A nanobody variant series against a DUF1330 domain-containing protein

The starting design was a 126-residue nanobody (VHH), modelled against a largely helical surface of a DUF1330 domain-containing protein from Hyphomonadaceae.

Target sequence, which may represent one domain of the protein: MPAFIVATVEIQDLDKFKAYATTIAGLAEQYGGESVVKGAAIDVLEGSAPAGERIVVTRFPDEASARAYIADPVYADGKARRAGAATVCMRLVVT

Starting nanobody sequence: EVQLVESGGGVVQPGGSLRLSCAASGFTVSESPMYWYRQAAGIERELIASININGYTYYVKSVKGRFTISRDNSENTMYLQMNSLRAEDTGLYYCAKPEMVRRDGRPIPLGPAKYWGQGTLVTVSS

Computed backbone of the complex, before any changes:
């Protein structure tokens, strides 16, 4: 049963956000993650969204793999480096 | 049976270098992420470096640029090259790996580090 991590991202500090991205480079792949949407800008068709908001979507083979990725200590360090650099809403979708 | 055995620790002066080894048995080092942790006195173990199955490396800020993680598949061994050592690098160094499972023929870690070596002591002092 594939699982998806869907994140919306509003970047406030690009240099710190890049440090986060570098820290976690290749980590999702270790858990079978495959990038579906690579931080694409949002065009709002109905409703509202923060200006400049981007979408990241990563597909995982199952829910356990997606959760193990988020629990990885390298991800935790990357998240700490991201603090104050971006507003992130991260959702797990199991299909 | 998975076993990890660290070696190469010792006493070294500030600015010196050491290479730690983690000899692995019961699995192939290239088929698992591998970690180095460090434990200073009175502090919990901290992750300092890792190498994933695809060769991506990670380092905490305090060691990045000074330490290099690598592995040699022919010797089934992981290494940590430590350069420009500082007093704050003193501690017990552990190698570790998670439990692995296969999903759709792909090896995937199940969670946090599960298998640990006994540790090798590094002391940096003048």
């Amino acid at each position: 049963m594939p699982a998806f991590i869907v994140a919306t991202v509003e970047i406030q500090d690009l240099d710190k956000f890049k440090a986060y991205a570098t820290t976690i480079a290749g980590l999702a792949e270790q858990y079978g993650g495959e990038s579906v949407v690579k931080g694409a800008a949002i065009d709002v068709l109905e409703g509202s969204a923060p200006a400049g908001e981007r979408i990241v979507v990563t597909r995982f083979p199952d829910e356990a793999s997606a959760r193990a990725y988020i629990a990885d200590p390298v991800y935790a360090d990357g998240k700490a480096r991201r603090a104050g650099a971006a507003t992130v809403c991260m959702r797990l979708v199991v299909t | 049976e998975v076993q990890l055995v660290e070696s190469g620790g010792g006493v070294v002066q500030p600015g010196g270098s050491l290479r730690l080894s983690c000899a692995a048995s019961g699995f192939t080092v290239s088929e698992s992420p591998m970690y180095w942790y460090r434990q200073a006195a009175g502090i919990e173990r901290e992750l300092i470096a890792s190498i994933n199955i695809n060769g991506y490396t990670y380092y905490v800020k305090s060691v990045k640029g000074r330490f290099t993680i690598s592995r040699d598949n022919s010797e089934n061994t992981m290494y940590l090259q430590m350069n420009s050592l500082r007093a704050e690098d003193t501690g017990l160094y552990y190698c570790a790996k998670p439990e692995m499972v296969r999903r759709d023929g792909r090896p995937i870690p199940l969670g946090p580090a599960k298998y640990w070596g006994q540790g090798t002591l590094v002391t940096v002092s003048s």

All structures were predicted computationally, and all outcomes were calculated from their interfaces rather than measured. Numbering is sequential along each chain and follows no antibody scheme. Residues belong to the binder unless assigned to the target.

In CDR2, Tyr58 lay against target Thr23, Val74 and Asp77, while Asn52 and Tyr56 met the loop around target Gly26. Pro33 of CDR1 touched target Gln30, and framework Leu47 rested on target Pro73. In CDR3, Arg106, Ile108 and Pro109 covered the stretch from target Gln30 to Gly32, and Arg103 formed a salt bridge with target Asp62. Each round mutated the best design so far, and only improvements were carried forward.

Round 1. Tyr58Phe+Arg106Ser removed the hydroxyl through which Tyr58 bonded to target Asp77 and shortened the side chain touching target Gly32. Computationally, this binder bound far less favorably than the starting design. No reliable pose emerged. The loss of either contact could have mattered, and this round could not separate them.

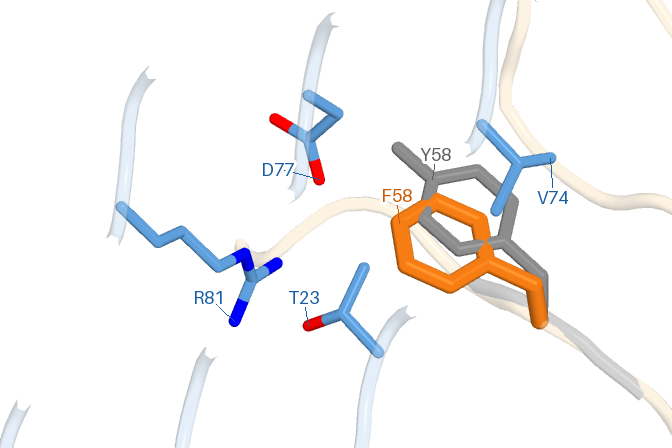
Tyr58Phe overlaid on the earlier pose, with the old side chain in gray, the new one in orange, and target Thr23, Val74, Asp77 and Arg81 in blue. Only one of the repeated predictions is pictured each time, with dashes for its possible hydrogen bonds; a bond that most other predictions lack is treated as absent in the text.

Round 2. Tyr59Gln replaced a CDR2 residue that only grazed target Arg81. After the mutation, predicted affinity was about the same. Gln59 made equally marginal contact, suggesting that the aromatic ring had contributed little to the interface. The starting design was retained.

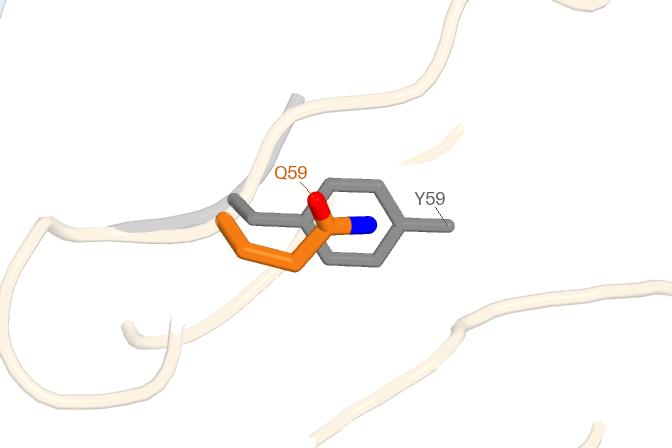
Tyr59Gln, with no target residue near enough to be drawn.

Round 3. Pro33Gln+Ile53Thr changed two neighbors of target Gln30, which Pro33 lay against and Ile53 merely brushed. The variant's engagement with the target was predicted to weaken, and its placement was uncertain. Losing proline's rigidity or isoleucine's hydrophobic bulk may have unsettled the loops, but neither mutation was tested alone.

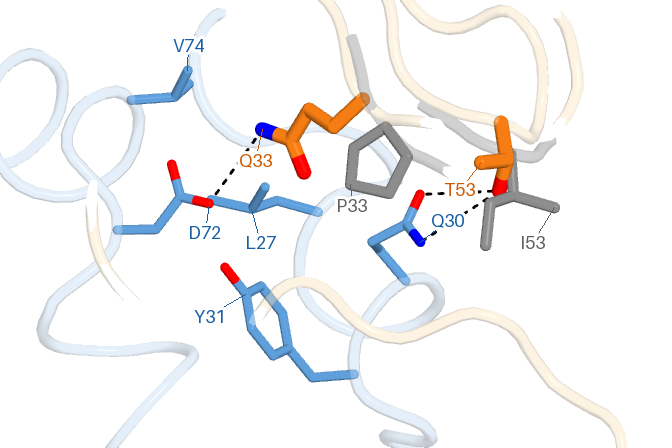
Pro33Gln+Ile53Thr with target Leu27, Gln30, Tyr31, Asp72 and Val74.

Round 4. Tyr56Asn put a small amide in place of the ring resting on target Ala25 and Gly26. In the model, this binder bound comparably to the best design so far, and it was not kept. Asn56 scarcely reached target Ala25, and Asn52 lost its hydrogen bond to the backbone of target Gly26. These contacts apparently added little.

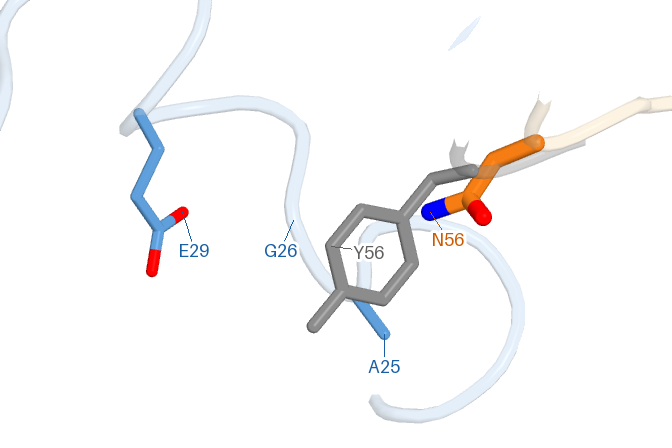
Tyr56Asn beside target Ala25, Gly26 and Glu29.

Round 5. Ala113Leu enlarged a CDR3 residue that had no consistent contact with the target. Predicted affinity was higher after the mutation, and the variant became the best design so far. Leu113 also lacked a consistent contact, so the contacts did not explain the gain. An indirect effect on the shape of CDR3 was one possibility.

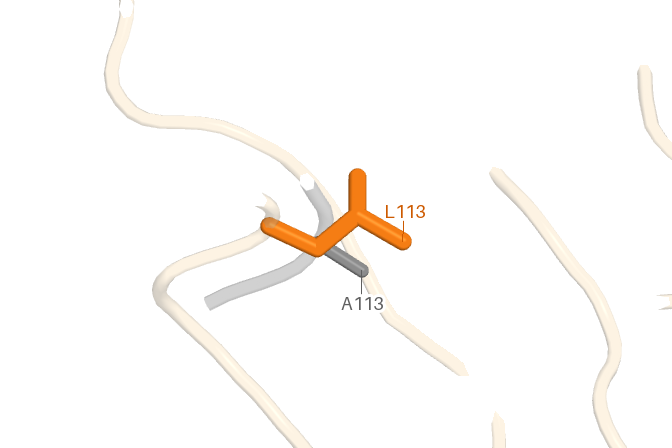
Ala113Leu, with no target residue close enough to be shown.

Round 6. Arg106Asn+Pro109Asp altered two CDR3 residues. In the Leu113 design, Arg106 touched target Gly32 and formed a salt bridge with target Glu34, while Pro109 lay against target Gln30 and Tyr31. The variant's modelled engagement faded sharply, and no dependable pose was found. Removing a positive charge and adding a negative one may have suited this acidic neighborhood poorly, although the two effects were not separable.

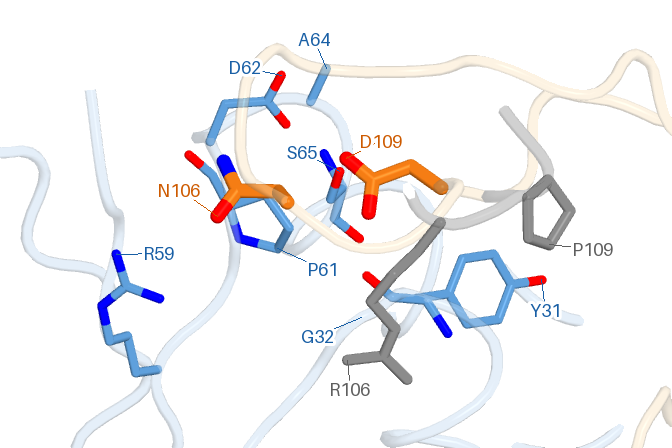
Arg106Asn+Pro109Asp overlaid on the earlier pose, near target Tyr31, Gly32, Pro61 and Asp62.

Round 7. Ile108Tyr exchanged the branched aliphatic side chain on target Tyr31 for an aromatic one. The resulting binder was computed to bind much less favorably than the best design so far. It could not be placed with confidence, perhaps because the longer, rigid ring did not fit where isoleucine had sat.

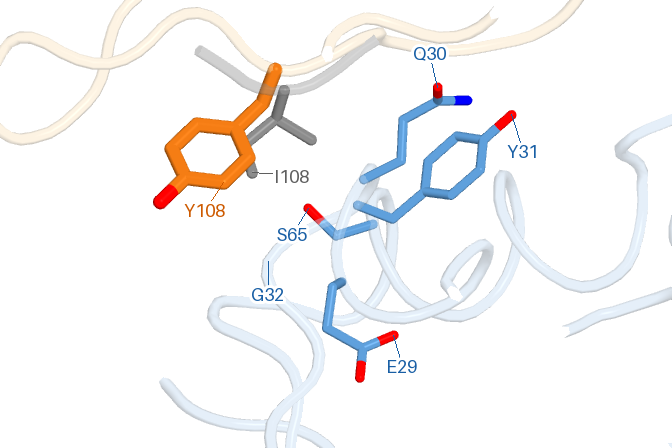
Ile108Tyr with target Glu29, Gln30, Tyr31, Gly32 and Ser65.

Round 8. Tyr35Arg+Tyr56Val replaced a CDR1 tyrosine hydrogen-bonded to target Asp72 and the CDR2 tyrosine on target Ala25 and Gly26. After these mutations, predicted affinity was far lower. No clear binding pose remained, even though arginine could in principle pair with aspartate. The earlier tolerance of Asn56 made Tyr35Arg the likelier cause, but a cost from the β-branched valine was not excluded.

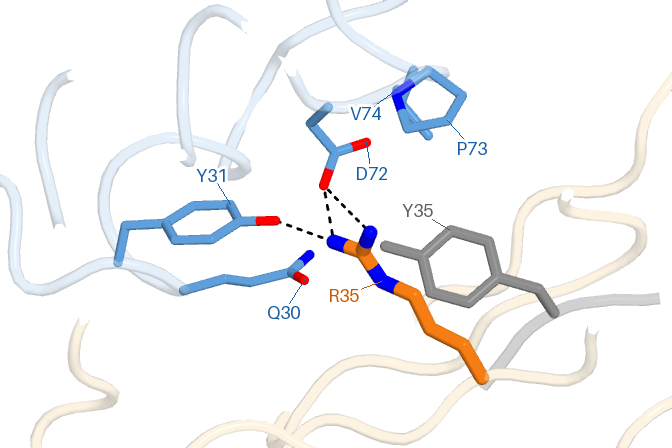
Tyr35Arg with target Gln30, Tyr31, Asp72, Pro73 and Val74.

Round 9. Arg106Ile substituted a hydrophobic residue for the arginine that touched target Gly32 and paired with target Glu34. This variant's engagement was predicted to decline. Ile106 made no persistent contact, consistent with a side chain that lacked both the reach and the charge of arginine.

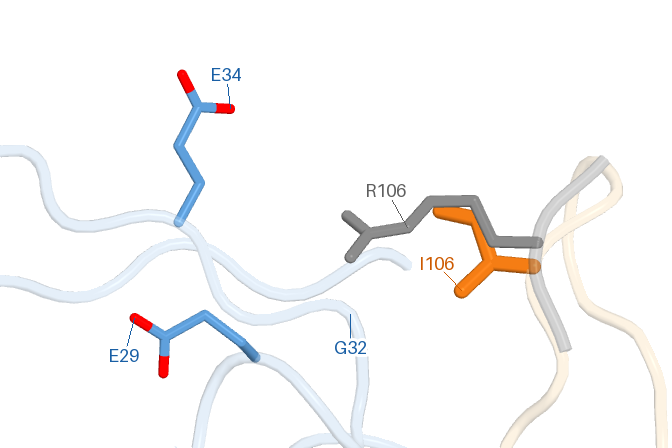
Arg106Ile near target Glu29, Gly32 and Glu34.

Round 10. Tyr58Pro removed the ring lying across target Thr23, Val74 and Asp77, together with its hydrogen bond to the aspartate. Computationally, the binder bound far less favorably than the best design so far. Its position on the target was unresolved. Proline could supply neither the aromatic surface nor the hydroxyl, and it may also have distorted the backbone.

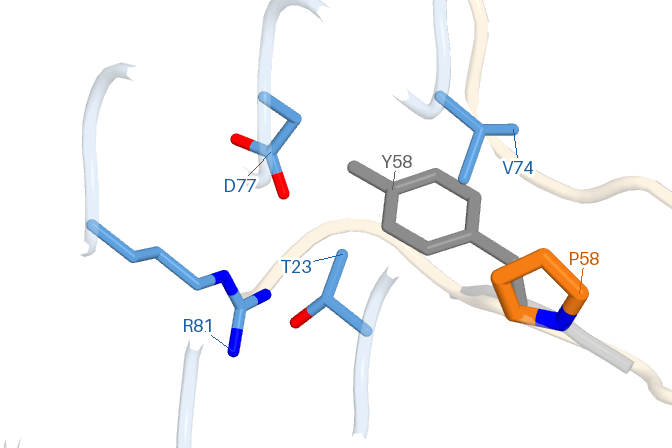
Tyr58Pro overlaid on the earlier pose, with target Thr23, Val74, Asp77 and Arg81.

Round 11. Ser50His enlarged a CDR2 residue that lightly touched target Val74. Afterward, computed affinity was essentially unchanged. His50 packed against target Val74, and both it and Tyr35 formed hydrogen bonds to target Gln30, while the Ile53 backbone lost its bond to that residue. The gains and the loss may have offset one another, and Ser50 was retained.

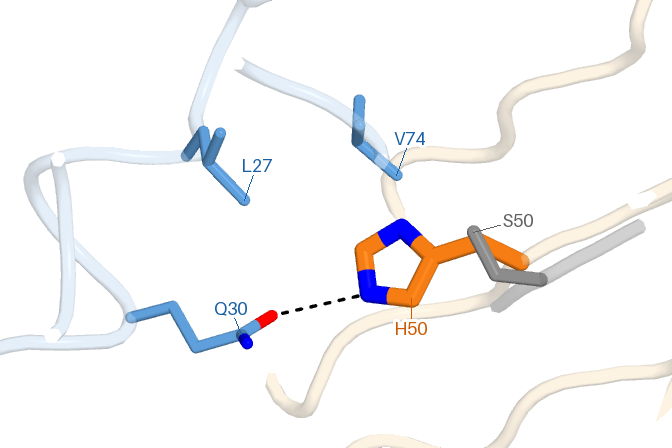
Ser50His with target Leu27, Gln30 and Val74.

Round 12. Leu110Val shortened a CDR3 side chain that rested on target Ala64. The variant's predicted engagement weakened, and the model offered no trustworthy pose. Valine preserved the hydrophobic character, so its shorter reach or its branching near the backbone may have been responsible.

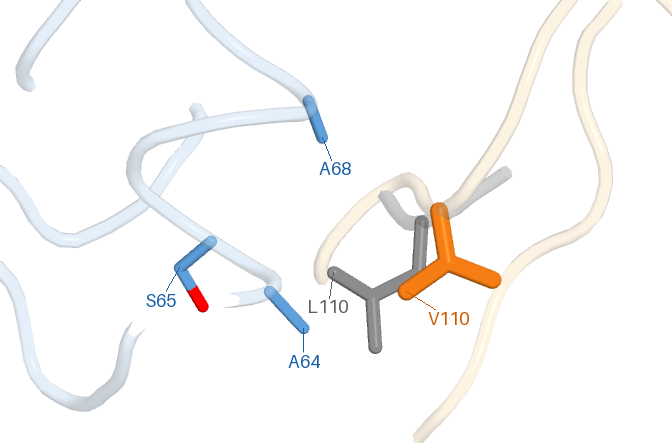
Leu110Val beside target Ala64, Ser65 and Ala68.

Round 13. Tyr56Trp placed a larger aromatic group at the position touching target Ala25 and Gly26. After the mutation, predicted affinity rose, and Trp56 joined Leu113 in the best design so far. The indole contacted target Ile24, Gly26, Leu27 and Val74. Tyr58 gained a hydrogen bond to target Arg81, and Val60 met target Asp77. This broader, more hydrophobic fit probably outweighed the loss of hydrogen bonds from Asn52 to target Gly26 and from Ile53 to target Gln30.

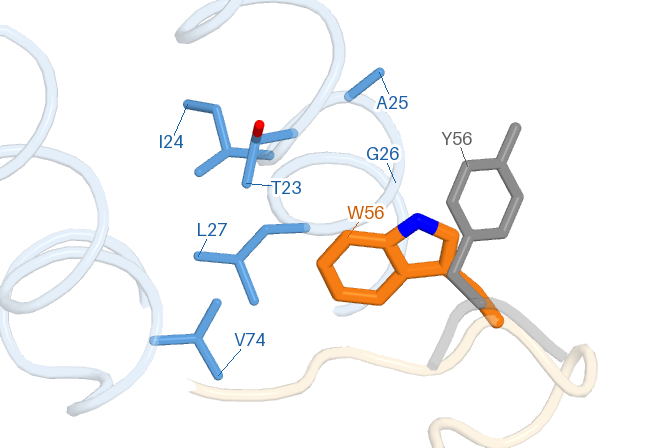
Tyr56Trp with target Thr23 through Leu27 and Val74.

Round 14. Trp56Glu introduced a carboxylate where the indole had covered target Ile24, Gly26, Leu27 and Val74. In the calculation, this binder bound much less favorably than the best design so far. Glu56 held no stable contact, and Val60 left target Asp77. A charged group was probably ill suited to this nonpolar patch, and the separation of Lys64 from the like-charged target Arg81 did not compensate.

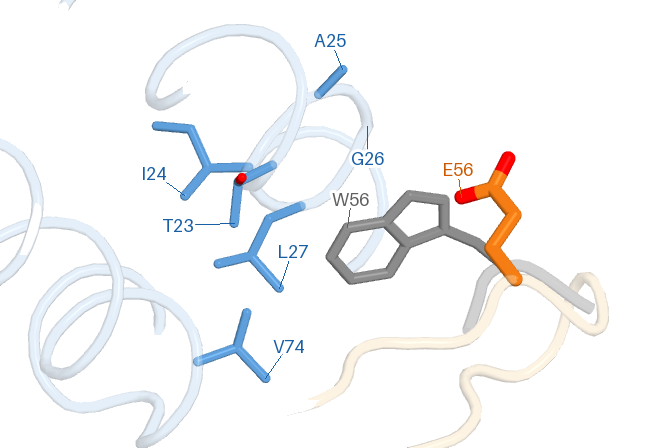
Trp56Glu with target Thr23 through Leu27 and Val74.

Round 15. Tyr58Phe, now made alone, deleted the hydroxyl that bonded to target Asp77 and Arg81. The variant's modelled engagement fell steeply. Phe58 still lay against target Thr23, Val74 and Asp77, but the hydrogen bonds were gone. Trp56 also lost target Ile24, Val60 lost target Asp77, Lys64 moved away from target Arg81, and Arg103 reached target Pro61. Because the ring contacts survived, the result pointed to the hydroxyl as an anchor for this region.

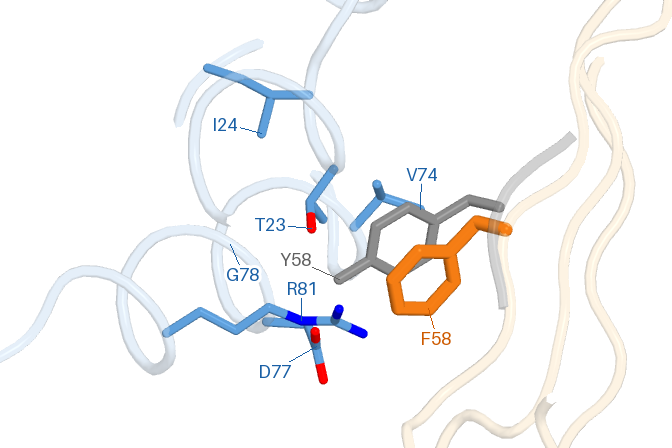
Tyr58Phe among target Thr23, Val74, Asp77 and Arg81.

Round 16. Pro109His replaced the proline seated against target Gln30 and Tyr31. Predicted affinity was much lower afterward, and no pose could be assigned with confidence. Proline probably provided both a compact packing surface and a restraint on CDR3, which would also fit the result with Asp109 in round 6.

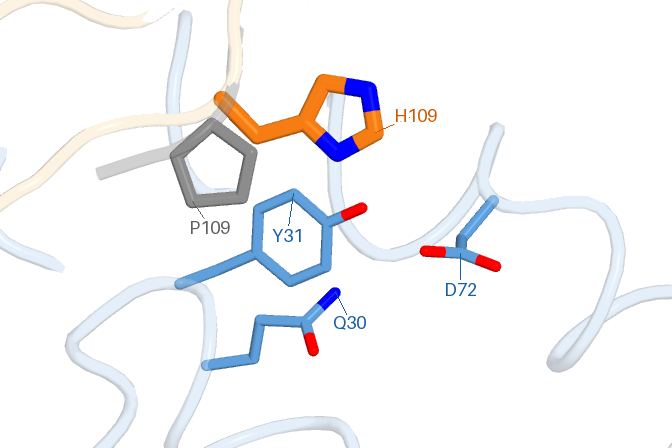
Pro109His overlaid on the earlier pose, with target Gln30, Tyr31 and Asp72.

Round 17. Tyr58Trp+Gly111Val enlarged both the tyrosine bonded to target Asp77 and Arg81 and a CDR3 glycine that skimmed target Ala68. Computationally, the binder bound far less favorably than the best design so far. It had no well-defined pose. Loss of the Tyr58 hydroxyl was a plausible cause, although crowding by the indole or strain at Val111 could have contributed.

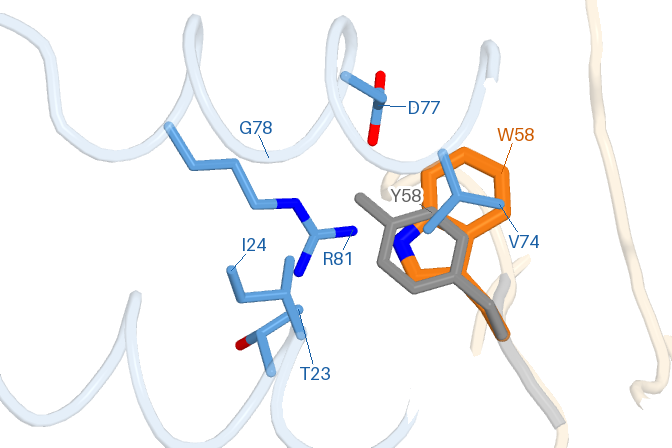
Tyr58Trp overlaid on the earlier pose, near target Thr23, Val74, Asp77 and Arg81.

Round 18. Arg106Tyr replaced an arginine that, in the Trp56 design, lay against target Gly32 and hydrogen-bonded to its backbone. After the mutation, computed affinity was far lower. Like isoleucine before it, Tyr106 found no lasting contact, suggesting that bulk could not substitute for a flexible, positively charged hydrogen-bond donor.

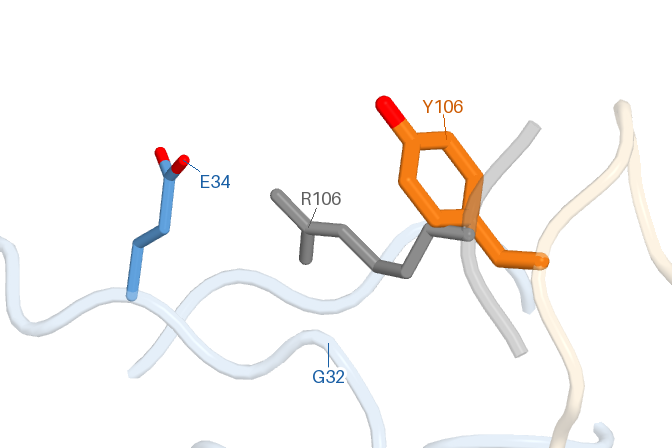
Arg106Tyr near target Gly32 and Glu34.

Round 19. Asn52His+Asn54Ser changed two CDR2 asparagines. Asn52 by then only brushed target Gly26 and Gln30, and Asn54 had no regular contact. The variant's engagement was predicted to strengthen, and both mutations were kept. His52 packed against target Gln30 and hydrogen-bonded to target Asp72, while Ser54 bonded to target Gln30. Trp56 gained contact with that glutamine as Pro33 lost it. Elsewhere, Arg106 bonded to target Ser65 and Lys64 drew away from target Arg81, but target Asp62 lost its salt bridge with Arg103 and lay near the like-charged binder Asp104. The new polar contacts plausibly drove the gain, which could not be credited to either mutation alone.

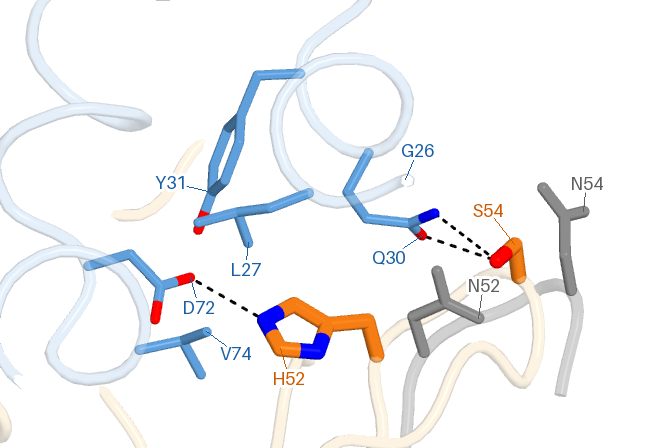
Asn52His+Asn54Ser with target Gly26, Leu27, Gln30, Tyr31, Asp72 and Val74.

The best design overall carried Asn52His+Asn54Ser+Tyr56Trp+Ala113Leu. It was predicted to bind far better than the starting design, and its interface was modelled with confidence.

Final nanobody sequence: EVQLVESGGGVVQPGGSLRLSCAASGFTVSESPMYWYRQAAGIERELIASIHISGWTYYVKSVKGRFTISRDNSENTMYLQMNSLRAEDTGLYYCAKPEMVRRDGRPIPLGPLKYWGQGTLVTVSS

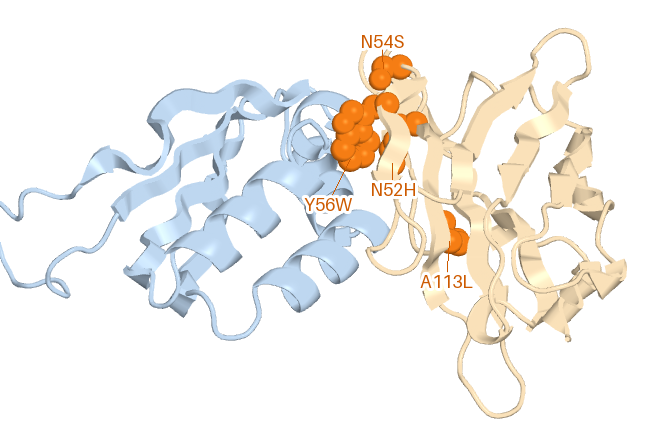
The final complex, with the target in pale blue, the binder in pale orange, and side chains that differ from the start as orange spheres.

Taken together, the predictions favored an interface built on two CDR2 aromatics. Position 58 called for tyrosine, with its ring on target Thr23 and Val74 and its hydroxyl bonded to target Asp77 and Arg81. Position 56 did best with tryptophan, which in the final model spanned target Ala25 to Leu27, Gln30 and Val74. Beside them, the polar pair His52 and Ser54 engaged target Gln30 and Asp72, with Tyr35 also bonding to the aspartate. Hydrophobic Leu47 and, in the final model, Leu113 lay against target Pro73.

In CDR3, the predictions favored arginine at 106, although its partners shifted between models, along with isoleucine at 108, proline at 109 and leucine at 110. They were indifferent to Tyr59Gln and to Ser50His, despite the latter's added hydrogen bonds. They argued against removing the Tyr58 hydroxyl, placing an acid at 56, putting an aliphatic or aromatic residue at 106, introducing larger rings at 108 or 109, and shortening the side chain at 110.